A helical tyrosine, followed closely by a glycine, a histidine and a loop lysine, marks this site on YybR, a putative bacterial helix-turn-helix transcriptional regulator. The binder is a nanobody of 114 residues, numbered sequentially rather than by an antibody scheme. Every structure and binding outcome here is predicted, not measured.

The target: MNNESIQRKSNIADTPYVYTLSILGGKWKMIILYLLYGHKVVRYNELKRLIGTITYKTLSIQLKELEKDGLVTRKEYPQVPPKVEYSLSEKGRSLIPIMGAMCIWGQEHR

The starting nanobody: QVQLVESGGGLVQVGGSLRLSCVVSGSAFRYVTVGWYRQAPGKRREMVADIYPFGSKDYAGSVKGRFTISRDNAKKTSYLQMNNVKPEDTGVYYCRLDDARDYWGQGTQVTVSS

Structure prediction before any mutation:
């Protein structure tokens, strides 16, 4: 019998909590998700304006990561000039109860 | 604690209008979506309209162009304006907050008569 399998129990990095932080963490992602929730559909430049302090480079990186993780949907319209809109995916909408709980906690403690 | 109270229901003639209200207490009302749902006798509860924190709206296809949802964040109140009502609009109307808690009001009955 090999005791090595027993010794490899529990690692904080393997928890669902740390997984969630790996996709939602950072300065901007939850802010972007809330704005997409609250406005339903937002154009790229409007997101930049609403956040204000984010750079265009950072916003683009954040949006690409959120899209890669399946949380936002990017829709490009075939017009001149092109229009690009962002919204929550179905997976992204599953975060709405969490964002709601954050708002309640913030209201109670600020 | 959170409470939702719907009001404004009643009897209305086909083609008429009615305005429903939902007053919310004890919540972060302005930061979450308010939804209106309805349930006809013997049917499942169905979405009617949603209004998002910053004013965007969604409607069920069967009510689009006839119903208007709105919100007043200062009064913590949502309104559902029902115009050109039809017999199929009959049912109990409920409001709901999209804030991770499953709070429903007691509902308000709307009956459309011909």
């Amino acid at each position: 019998m090999n005791n090595e399998s027993i010794q490899r129990k529990s690692n904080i990095a393997d928890t669902p909590y740390v997984y969630t932080l790996s996709i939602l963490g950072g300065k901007w992602k939850m802010i972007i998700l809330y704005l997409l929730y609250g406005h339903k559909v937002v154009r790229y430049n409007e997101l930049k304006r609403l956040i204000g302090t984010i750079t265009y480079k950072t916003l683009s990186i954040q949006l690409k990561e959120l899209e890669k993780d399946g949380l936002v949907t990017r829709k490009e319209y075939p017009q001149v000039p092109p229009k690009v809109e962002y919204s929550l995916s179905e997976k992204g909408r599953s975060l709405i109860p969490i964002m709601g709980a954050m708002c309640i906690w913030g209201q109670e403690h600020r | 604690q959170v409470q939702l109270v719907e009001s404004g229901g009643g009897l209305v003639q086909v083609g008429g209008s009615l305005r429903l209200s939902c007053v919310v207490s004890g919540s972060a009302f302005r930061y979450v979506t308010v939804g209106w749902y309805r349930q006809a006798p013997g049917k499942r509860r169905e979405m009617v309209a949603d209004i998002y924190p910053f004013g965007s709206k969604d409607y069920a296809g069967s009510v689009k162009g006839r119903f208007t949802i709105s919100r007043d964040n200062a009064k913590k109140t949502s309104y559902l304006q029902m115009n050109n009502v039809k017999p199929e609009d009959t049912g109990v109307y409920y409001c709901r907050l999209d804030d991770a808690r499953d709070y429903w009001g007691q509902g308000t009955q709307v009956t459309v008569s011909s």

In the starting model, the binder's CDR2 lies along the target's stretch from Tyr37 to Lys40, CDR3 meets the helix carrying Pro97 and Ile104, and CDR1 spans the two. This design is the first template, and each variant is built on the best so far. Throughout, the residues changed are the binder's, and those they touch are the target's.

The first variant takes tyrosine 31 to phenylalanine and valine 32 to glutamine in CDR1, and tyrosine 52 to leucine and phenylalanine 54 to isoleucine in CDR2. Tyr31 touches Cys103 and hydrogen-bonds to Arg110 and, through its backbone, Tyr34. Val32 grazes Tyr37 and Gly100, Tyr52 rests against Tyr37 and Lys40, and Phe54 covers Tyr34, Gly38 and His39. It would seem that these changes leave predicted affinity far lower. No reliable pose emerges, so the cause cannot be located.

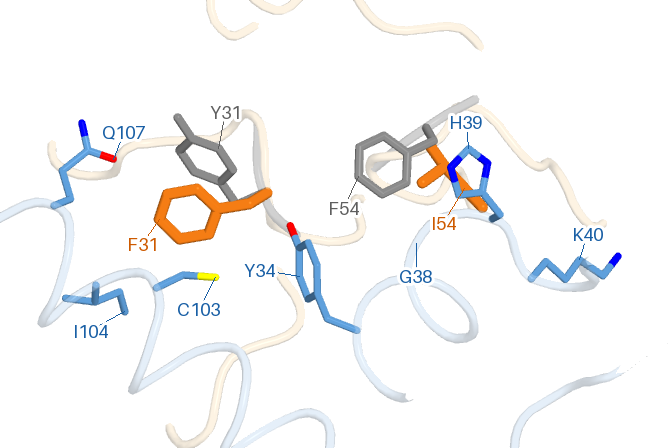
Tyrosine 31 to phenylalanine and phenylalanine 54 to isoleucine, laid onto the template's pose near target Tyr34, His39 and Cys103, with old side chains gray, new ones orange and target residues blue. The close-ups each come from a single predicted structure, whose polar contacts are dashed; the text counts only contacts that most of the models share.

Another variant pairs tyrosine 31 to aspartate with tyrosine 52 to phenylalanine, altering the neighbors of Cys103 and Arg110 and of Tyr37 and Lys40. Once these are introduced, the nanobody is predicted to become a much weaker binder. Its placement is again uncertain. Losing the ring at 31 or the hydroxyl at 52 could be responsible.

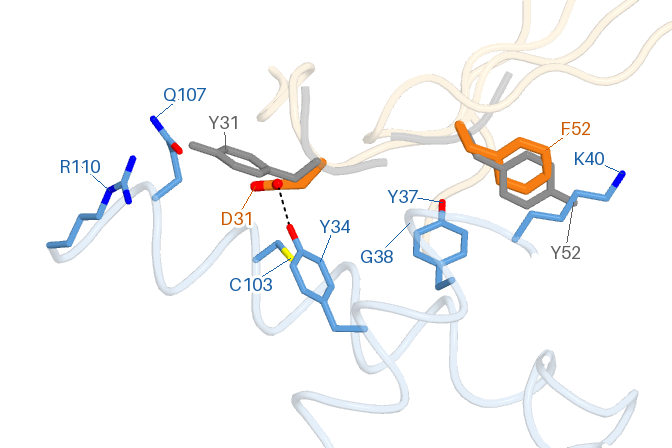
Tyrosine 31 to aspartate and tyrosine 52 to phenylalanine, with target Tyr37, Lys40, Cys103 and Arg110.

Next come valine 32 to alanine, serine 56 to threonine and, in CDR3, aspartate 98 to tyrosine and aspartate 99 to phenylalanine. Val32 and Asp98 only skim the target, Ser56 hydrogen-bonds to the backbone of His39, and Asp99 leans on Ile104. With these changes, predicted binding comes out stronger, and this becomes the template. Phe99 settles among Tyr34, Tyr37, Ile96, Met99, Gly100 and Cys103, while Tyr98 meets Ile96. Thr56 keeps the hydrogen bond, Ala32 remains peripheral, and the backbone of the binder's Tyr31 switches to Tyr37. Covering a largely nonpolar patch with rings instead of carboxylates probably helps, though no change is tested alone.

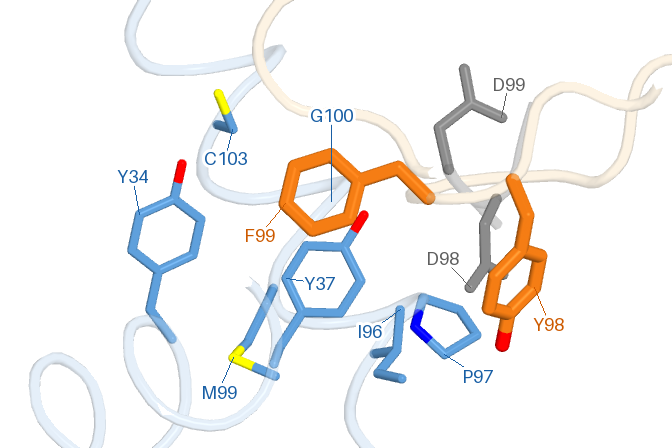
Aspartate 99 to phenylalanine and aspartate 98 to tyrosine, with target Tyr34, Tyr37, Ile96, Met99 and Cys103.

The following variant combines tyrosine 31 to methionine, alanine 32 to methionine, phenylalanine 54 to aspartate and threonine 56 to leucine. The old residues touch Cys103, Tyr37, Tyr34 and His39, respectively. The combination appears to leave computed affinity far lower, with no dependable pose. A charge where the Phe54 ring lay is a plausible liability, as is losing the hydroxyl at 56.

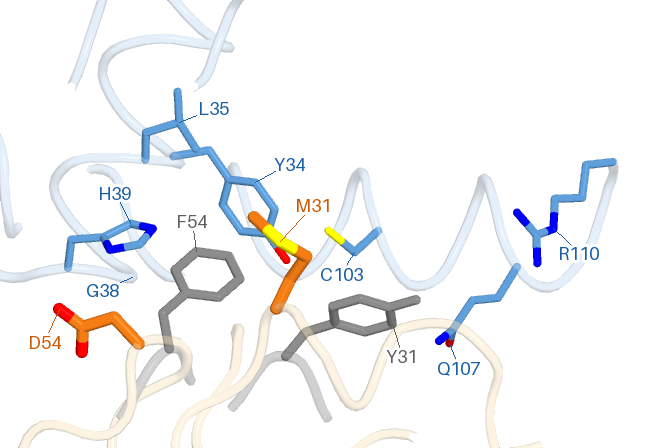
Phenylalanine 54 to aspartate and tyrosine 31 to methionine, with target Tyr34, Gly38, His39 and Cys103.

In CDR1, alanine 28 to isoleucine accompanies threonine 33 to isoleucine. Ala28 has no stable partner in this template, and Thr33 hydrogen-bonds to Tyr37 through both backbone and side chain. Once the isoleucines are in, the nanobody becomes a tighter binder in the prediction, and both are carried forward. Ile28 reaches Ile104, Ile33 keeps the backbone bond and lies against Tyr37, and the binder's Ser27 gains a hydrogen bond to Gln107. The added nonpolar contact seems to outweigh the lost hydroxyl.

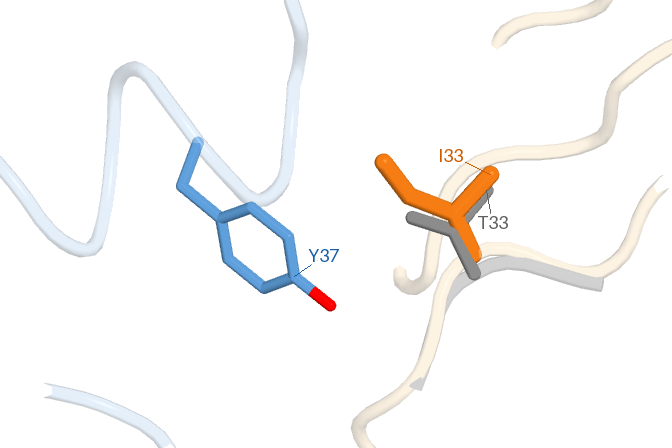
Threonine 33 to isoleucine, beside target Tyr37.

Serine 27 to glycine is then tried with tyrosine 31 to arginine. Ser27 bonds to Gln107, while Tyr31 lies against Cys103 and Gln107. With this pair, modelled binding comes out about equal to the template's, and the template stays. Gly27 hardly reaches Gln107, but Arg31 preserves the Cys103 contact and the backbone bond to Tyr37. Its long aliphatic stem may stand in for the ring, and the serine's bond looks dispensable.

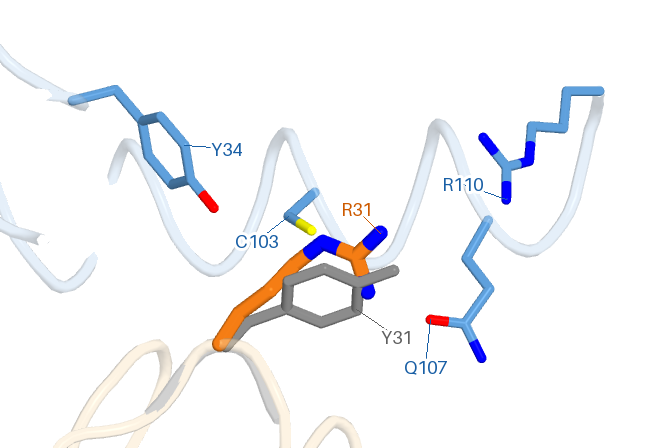
Tyrosine 31 to arginine, with target Tyr34, Cys103, Gln107 and Arg110.

The next pair is tyrosine 31 to valine, beside Cys103 and Gln107, and phenylalanine 99 to isoleucine, in the patch between Tyr34 and Ile96. It would seem that they leave predicted affinity lower. Val31 still touches Cys103, but Ile99 retains only Gly100, and the binder's Arg30 comes near the like charge of the target's Arg110. A short branched side chain probably cannot span what the ring at 99 covers.

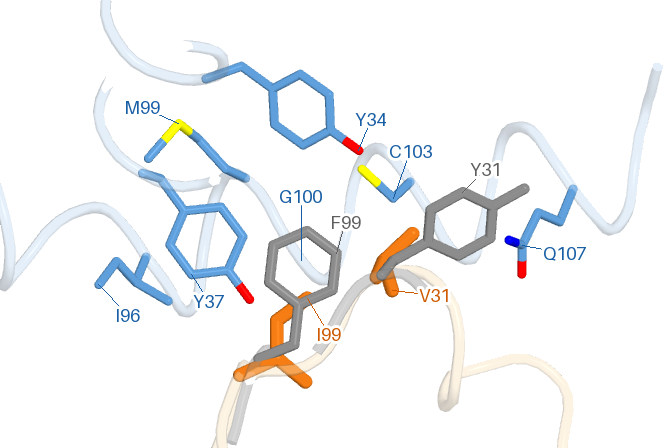
Phenylalanine 99 to isoleucine and tyrosine 31 to valine, with target Tyr37, Ile96, Gly100 and Cys103.

In CDR2, tyrosine 52 to serine comes with threonine 56 to tyrosine. Both old residues flank Lys40, and Thr56 bonds to the His39 backbone. Once these are introduced, the design is expected to be a far weaker binder. Ser52 bonds to the Gly38 backbone, Tyr56 engages His39 itself, and the binder's Asp50 pairs with Lys40, but the backbone bond between Phe54 and the target's Gly38 disappears. The new polar contacts apparently do not make up for disturbing the loop's fit.

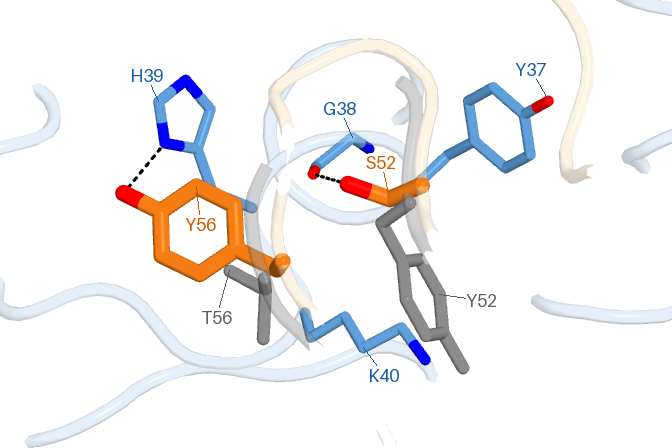
Threonine 56 to tyrosine and tyrosine 52 to serine, with target Tyr37, Gly38, His39 and Lys40.

A broader variant takes tyrosine 31 to glutamine, phenylalanine 54 to glutamine, threonine 56 to asparagine and tyrosine 98 to methionine. These positions face Cys103, Tyr34, His39 and Ile96, respectively. With all of them, computed binding comes out weaker than the template's. Each of those contacts is lost, although backbone bonds to Tyr37 and Gly38 hold. The pose seems to survive with less surface buried, and the cost cannot be assigned to one change.

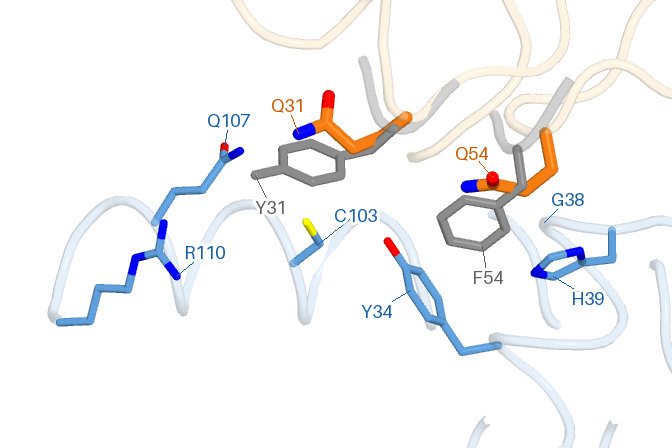
Tyrosine 31 to glutamine and phenylalanine 54 to glutamine, with target Tyr34, Gly38, His39 and Cys103.

Alanine 32 to valine, at the fringe of Tyr37, is combined with threonine 56 to aspartate, at the His39 backbone. They appear to leave predicted affinity much lower. Val32 gains nothing, Asp56 sits against His39 and Lys40 without a hydrogen bond or salt bridge, and the binder's Phe99 loses Ile96. A carboxylate cannot donate a hydrogen bond as threonine can, which may explain part of the drop.

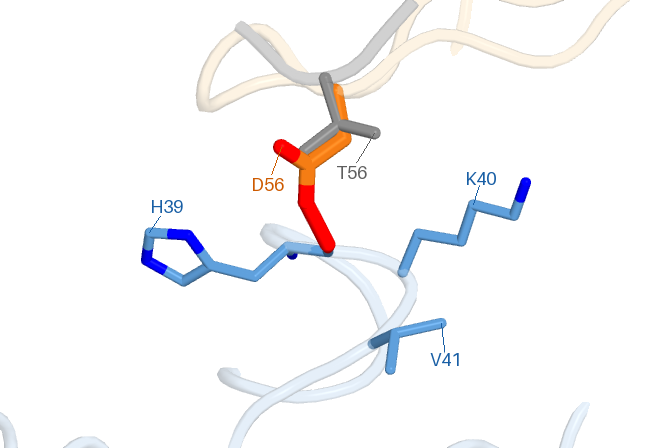
Threonine 56 to aspartate, with target His39, Lys40 and Val41.

Alanine 32 to leucine is paired with aspartate 58 to glycine. Ala32 just brushes Tyr37, and Asp58, in CDR2, forms a salt bridge with Lys40. Once both are made, the nanobody is predicted to become a far weaker binder. Leu32 adds no real contact, and Gly58 has no lasting partner. The missing salt bridge is the visible loss, but bulk at 32 may also strain CDR1.

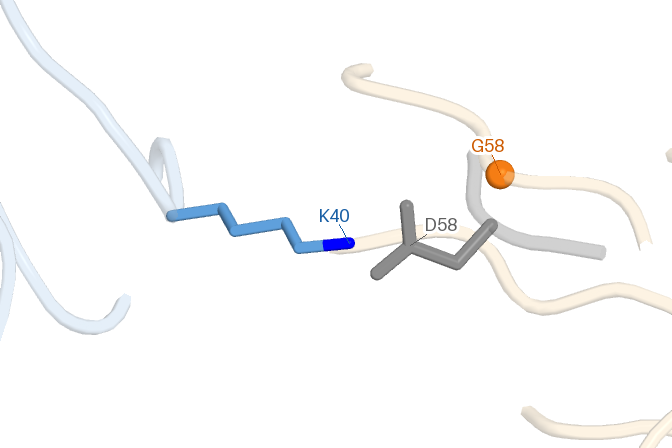
Aspartate 58 to glycine, beside target Lys40.

Then come phenylalanine 54 to threonine and tyrosine 98 to tryptophan, replacing the ring over Tyr34, Gly38 and His39 and the ring against Ile96. With these, modelled binding comes out far weaker than the template's. Thr54 adds a hydrogen bond to the Gly38 backbone but loses Tyr34, while Trp98 keeps Ile96 and reaches Arg93. Uncovering Tyr34 may matter, though the contacts hardly account for so large a fall.

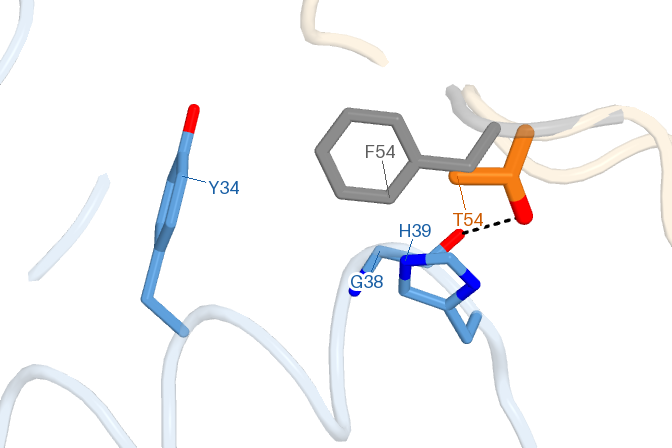
Phenylalanine 54 to threonine, with target Tyr34, Gly38 and His39.

Further along CDR3, alanine 100 to serine accompanies arginine 101 to glycine. Ala100 rests on the target's Gly100, and Arg101 has no consistent partner in this template. It would seem that the pair leaves predicted affinity higher, and it becomes the template. Ser100 touches both Gly100 and Ile104, Gly101 stays free of the target, and the binder's Ile28 now also meets Cys103. Trading an idle arginine for flexible glycine may let the loop settle closer to the helix.

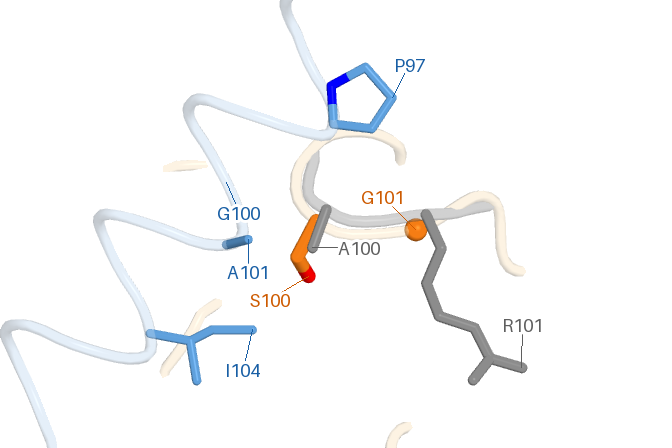
Alanine 100 to serine and arginine 101 to glycine, with target Pro97, Gly100, Ala101 and Ile104.

Serine 27 to lysine is tried with phenylalanine 99 to leucine. Ser27 now only grazes Gln107, and Phe99 still fills its nonpolar patch. Once these are introduced, the design becomes a weaker binder by prediction. Lys27 lies along Gln107, but Leu99 keeps only Tyr37 and Gly100, and the binder's Ile28, Tyr98 and Ser100 all lose contact area. Like isoleucine, leucine seems to offer suitable chemistry with too little reach.

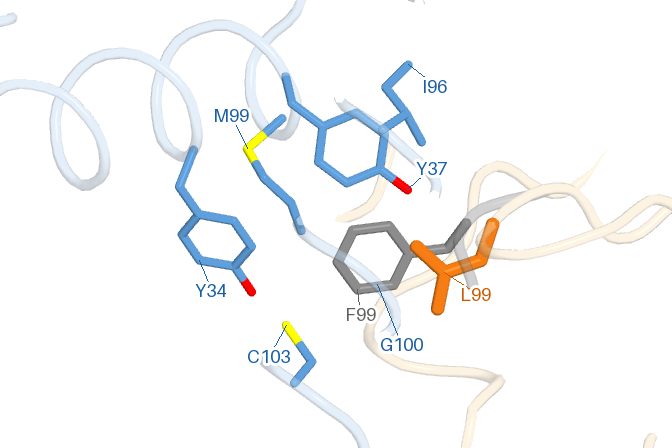
Phenylalanine 99 to leucine, with target Tyr34, Tyr37, Ile96, Met99, Gly100 and Cys103.

Tyrosine 31 to histidine, against Cys103, comes with phenylalanine 99 to tyrosine, in that same patch. With these changes, computed binding comes out far weaker than the template's. His31 keeps its contacts and bonds to Gln107. Tyr99, however, hydrogen-bonds to the Gly100 backbone and abandons the rest of the patch, while the binder's Ser100 leaves the helix. The likeliest reading is that the patch has no room for the hydroxyl.

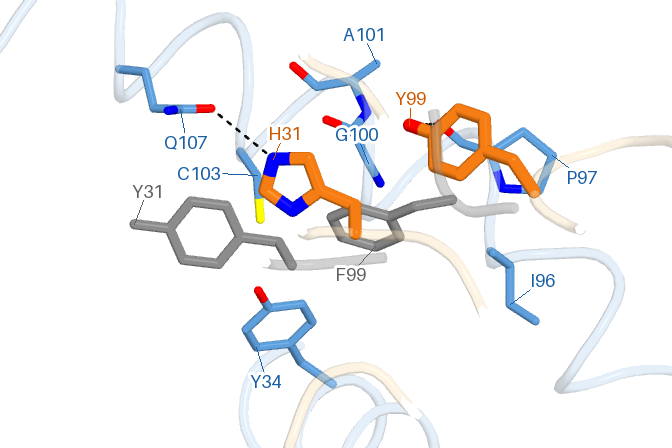
Phenylalanine 99 to tyrosine and tyrosine 31 to histidine, with target Tyr34, Ile96, Gly100, Cys103 and Gln107.

Another variant takes tyrosine 31 to asparagine, alanine 32 to isoleucine, tyrosine 52 to valine and tyrosine 98 to aspartate. The tyrosines touch Cys103, Lys40, and Ile96 with Pro97, while Ala32 skims Tyr37. The set appears to leave predicted affinity far lower, and the nanobody cannot be placed with any certainty. Stripping rings from every CDR at once probably removes too much contact surface.

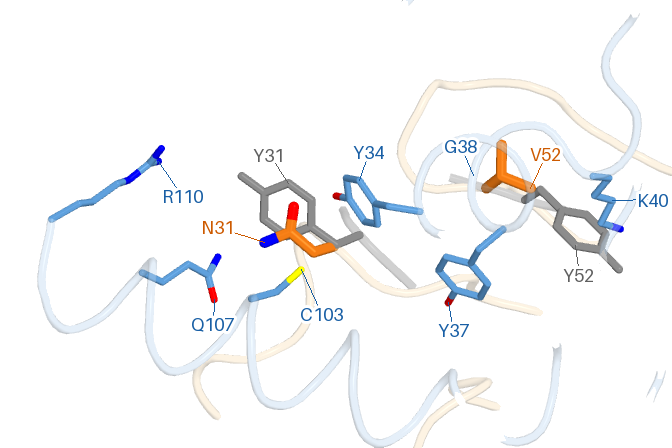
Tyrosine 31 to asparagine and tyrosine 52 to valine, with target Tyr37, Lys40 and Cys103.

Threonine 56 to asparagine is combined with phenylalanine 99 to aspartate, altering the partner of the His39 backbone and the occupant of the nonpolar patch. Once both are in, the nanobody is expected to be a much weaker binder. Asn56 bonds to His39 itself, Asp99 only skirts Ile96, Pro97 and Gly100, and the binder's Ile33 loses its backbone bond to Tyr37. A carboxylate is presumably too costly to bury here.

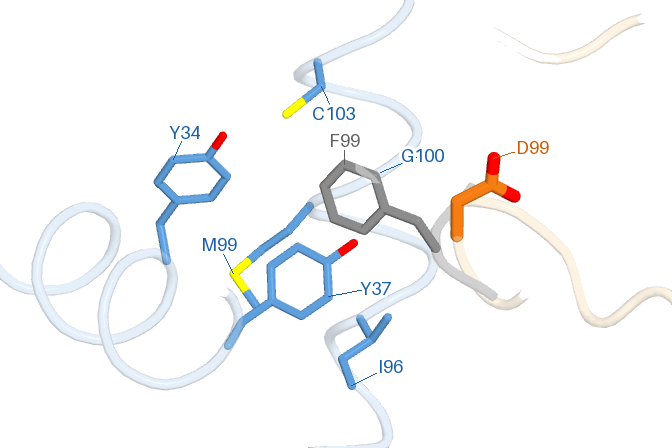
Phenylalanine 99 to aspartate, with target Tyr34, Tyr37, Ile96, Met99, Gly100 and Cys103.

The best design is therefore the template carrying Ile28, Ala32, Ile33, Thr56, Tyr98, Phe99, Ser100 and Gly101. It has a confidently modelled interface and is predicted to bind far better than the start.

Its sequence: QVQLVESGGGLVQVGGSLRLSCVVSGSIFRYAIVGWYRQAPGKRREMVADIYPFGTKDYAGSVKGRFTISRDNAKKTSYLQMNNVKPEDTGVYYCRLYFSGDYWGQGTQVTVSS

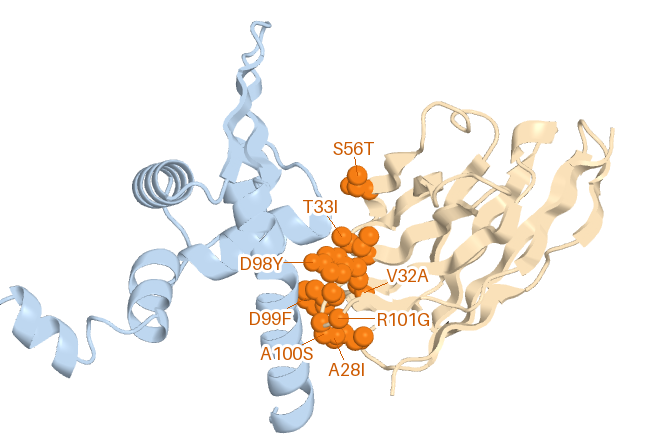
The whole final complex, with the target pale blue, the binder pale orange and side chains that differ from the start as orange spheres.

The predictions favor a binder that covers YybR's nonpolar helical surface while holding the target's Tyr37 through backbone hydrogen bonds from positions 31, 33 and 98. Phenylalanine at 99 makes the broadest contact, between the target's Tyr34, Tyr37, Ile96, Met99 and Cys103, and variants with aliphatic, hydroxylated or acidic replacements all fare worse. Around it, the models prefer isoleucines at 28 and 33, tyrosine at 98 and small residues at 100 and 101. Position 31 suits tyrosine, though arginine appears tolerated.

Along the target's Gly38 to Lys40, they favor tyrosine at 52, phenylalanine at 54, a small hydroxyl side chain at 56 and aspartate at 58 for the salt bridge. They argue against enlarging alanine 32, putting charge on the nonpolar patch, or giving up a ring's coverage for an extra hydrogen bond. Because the changes always come in groups, each single-position preference remains an inference.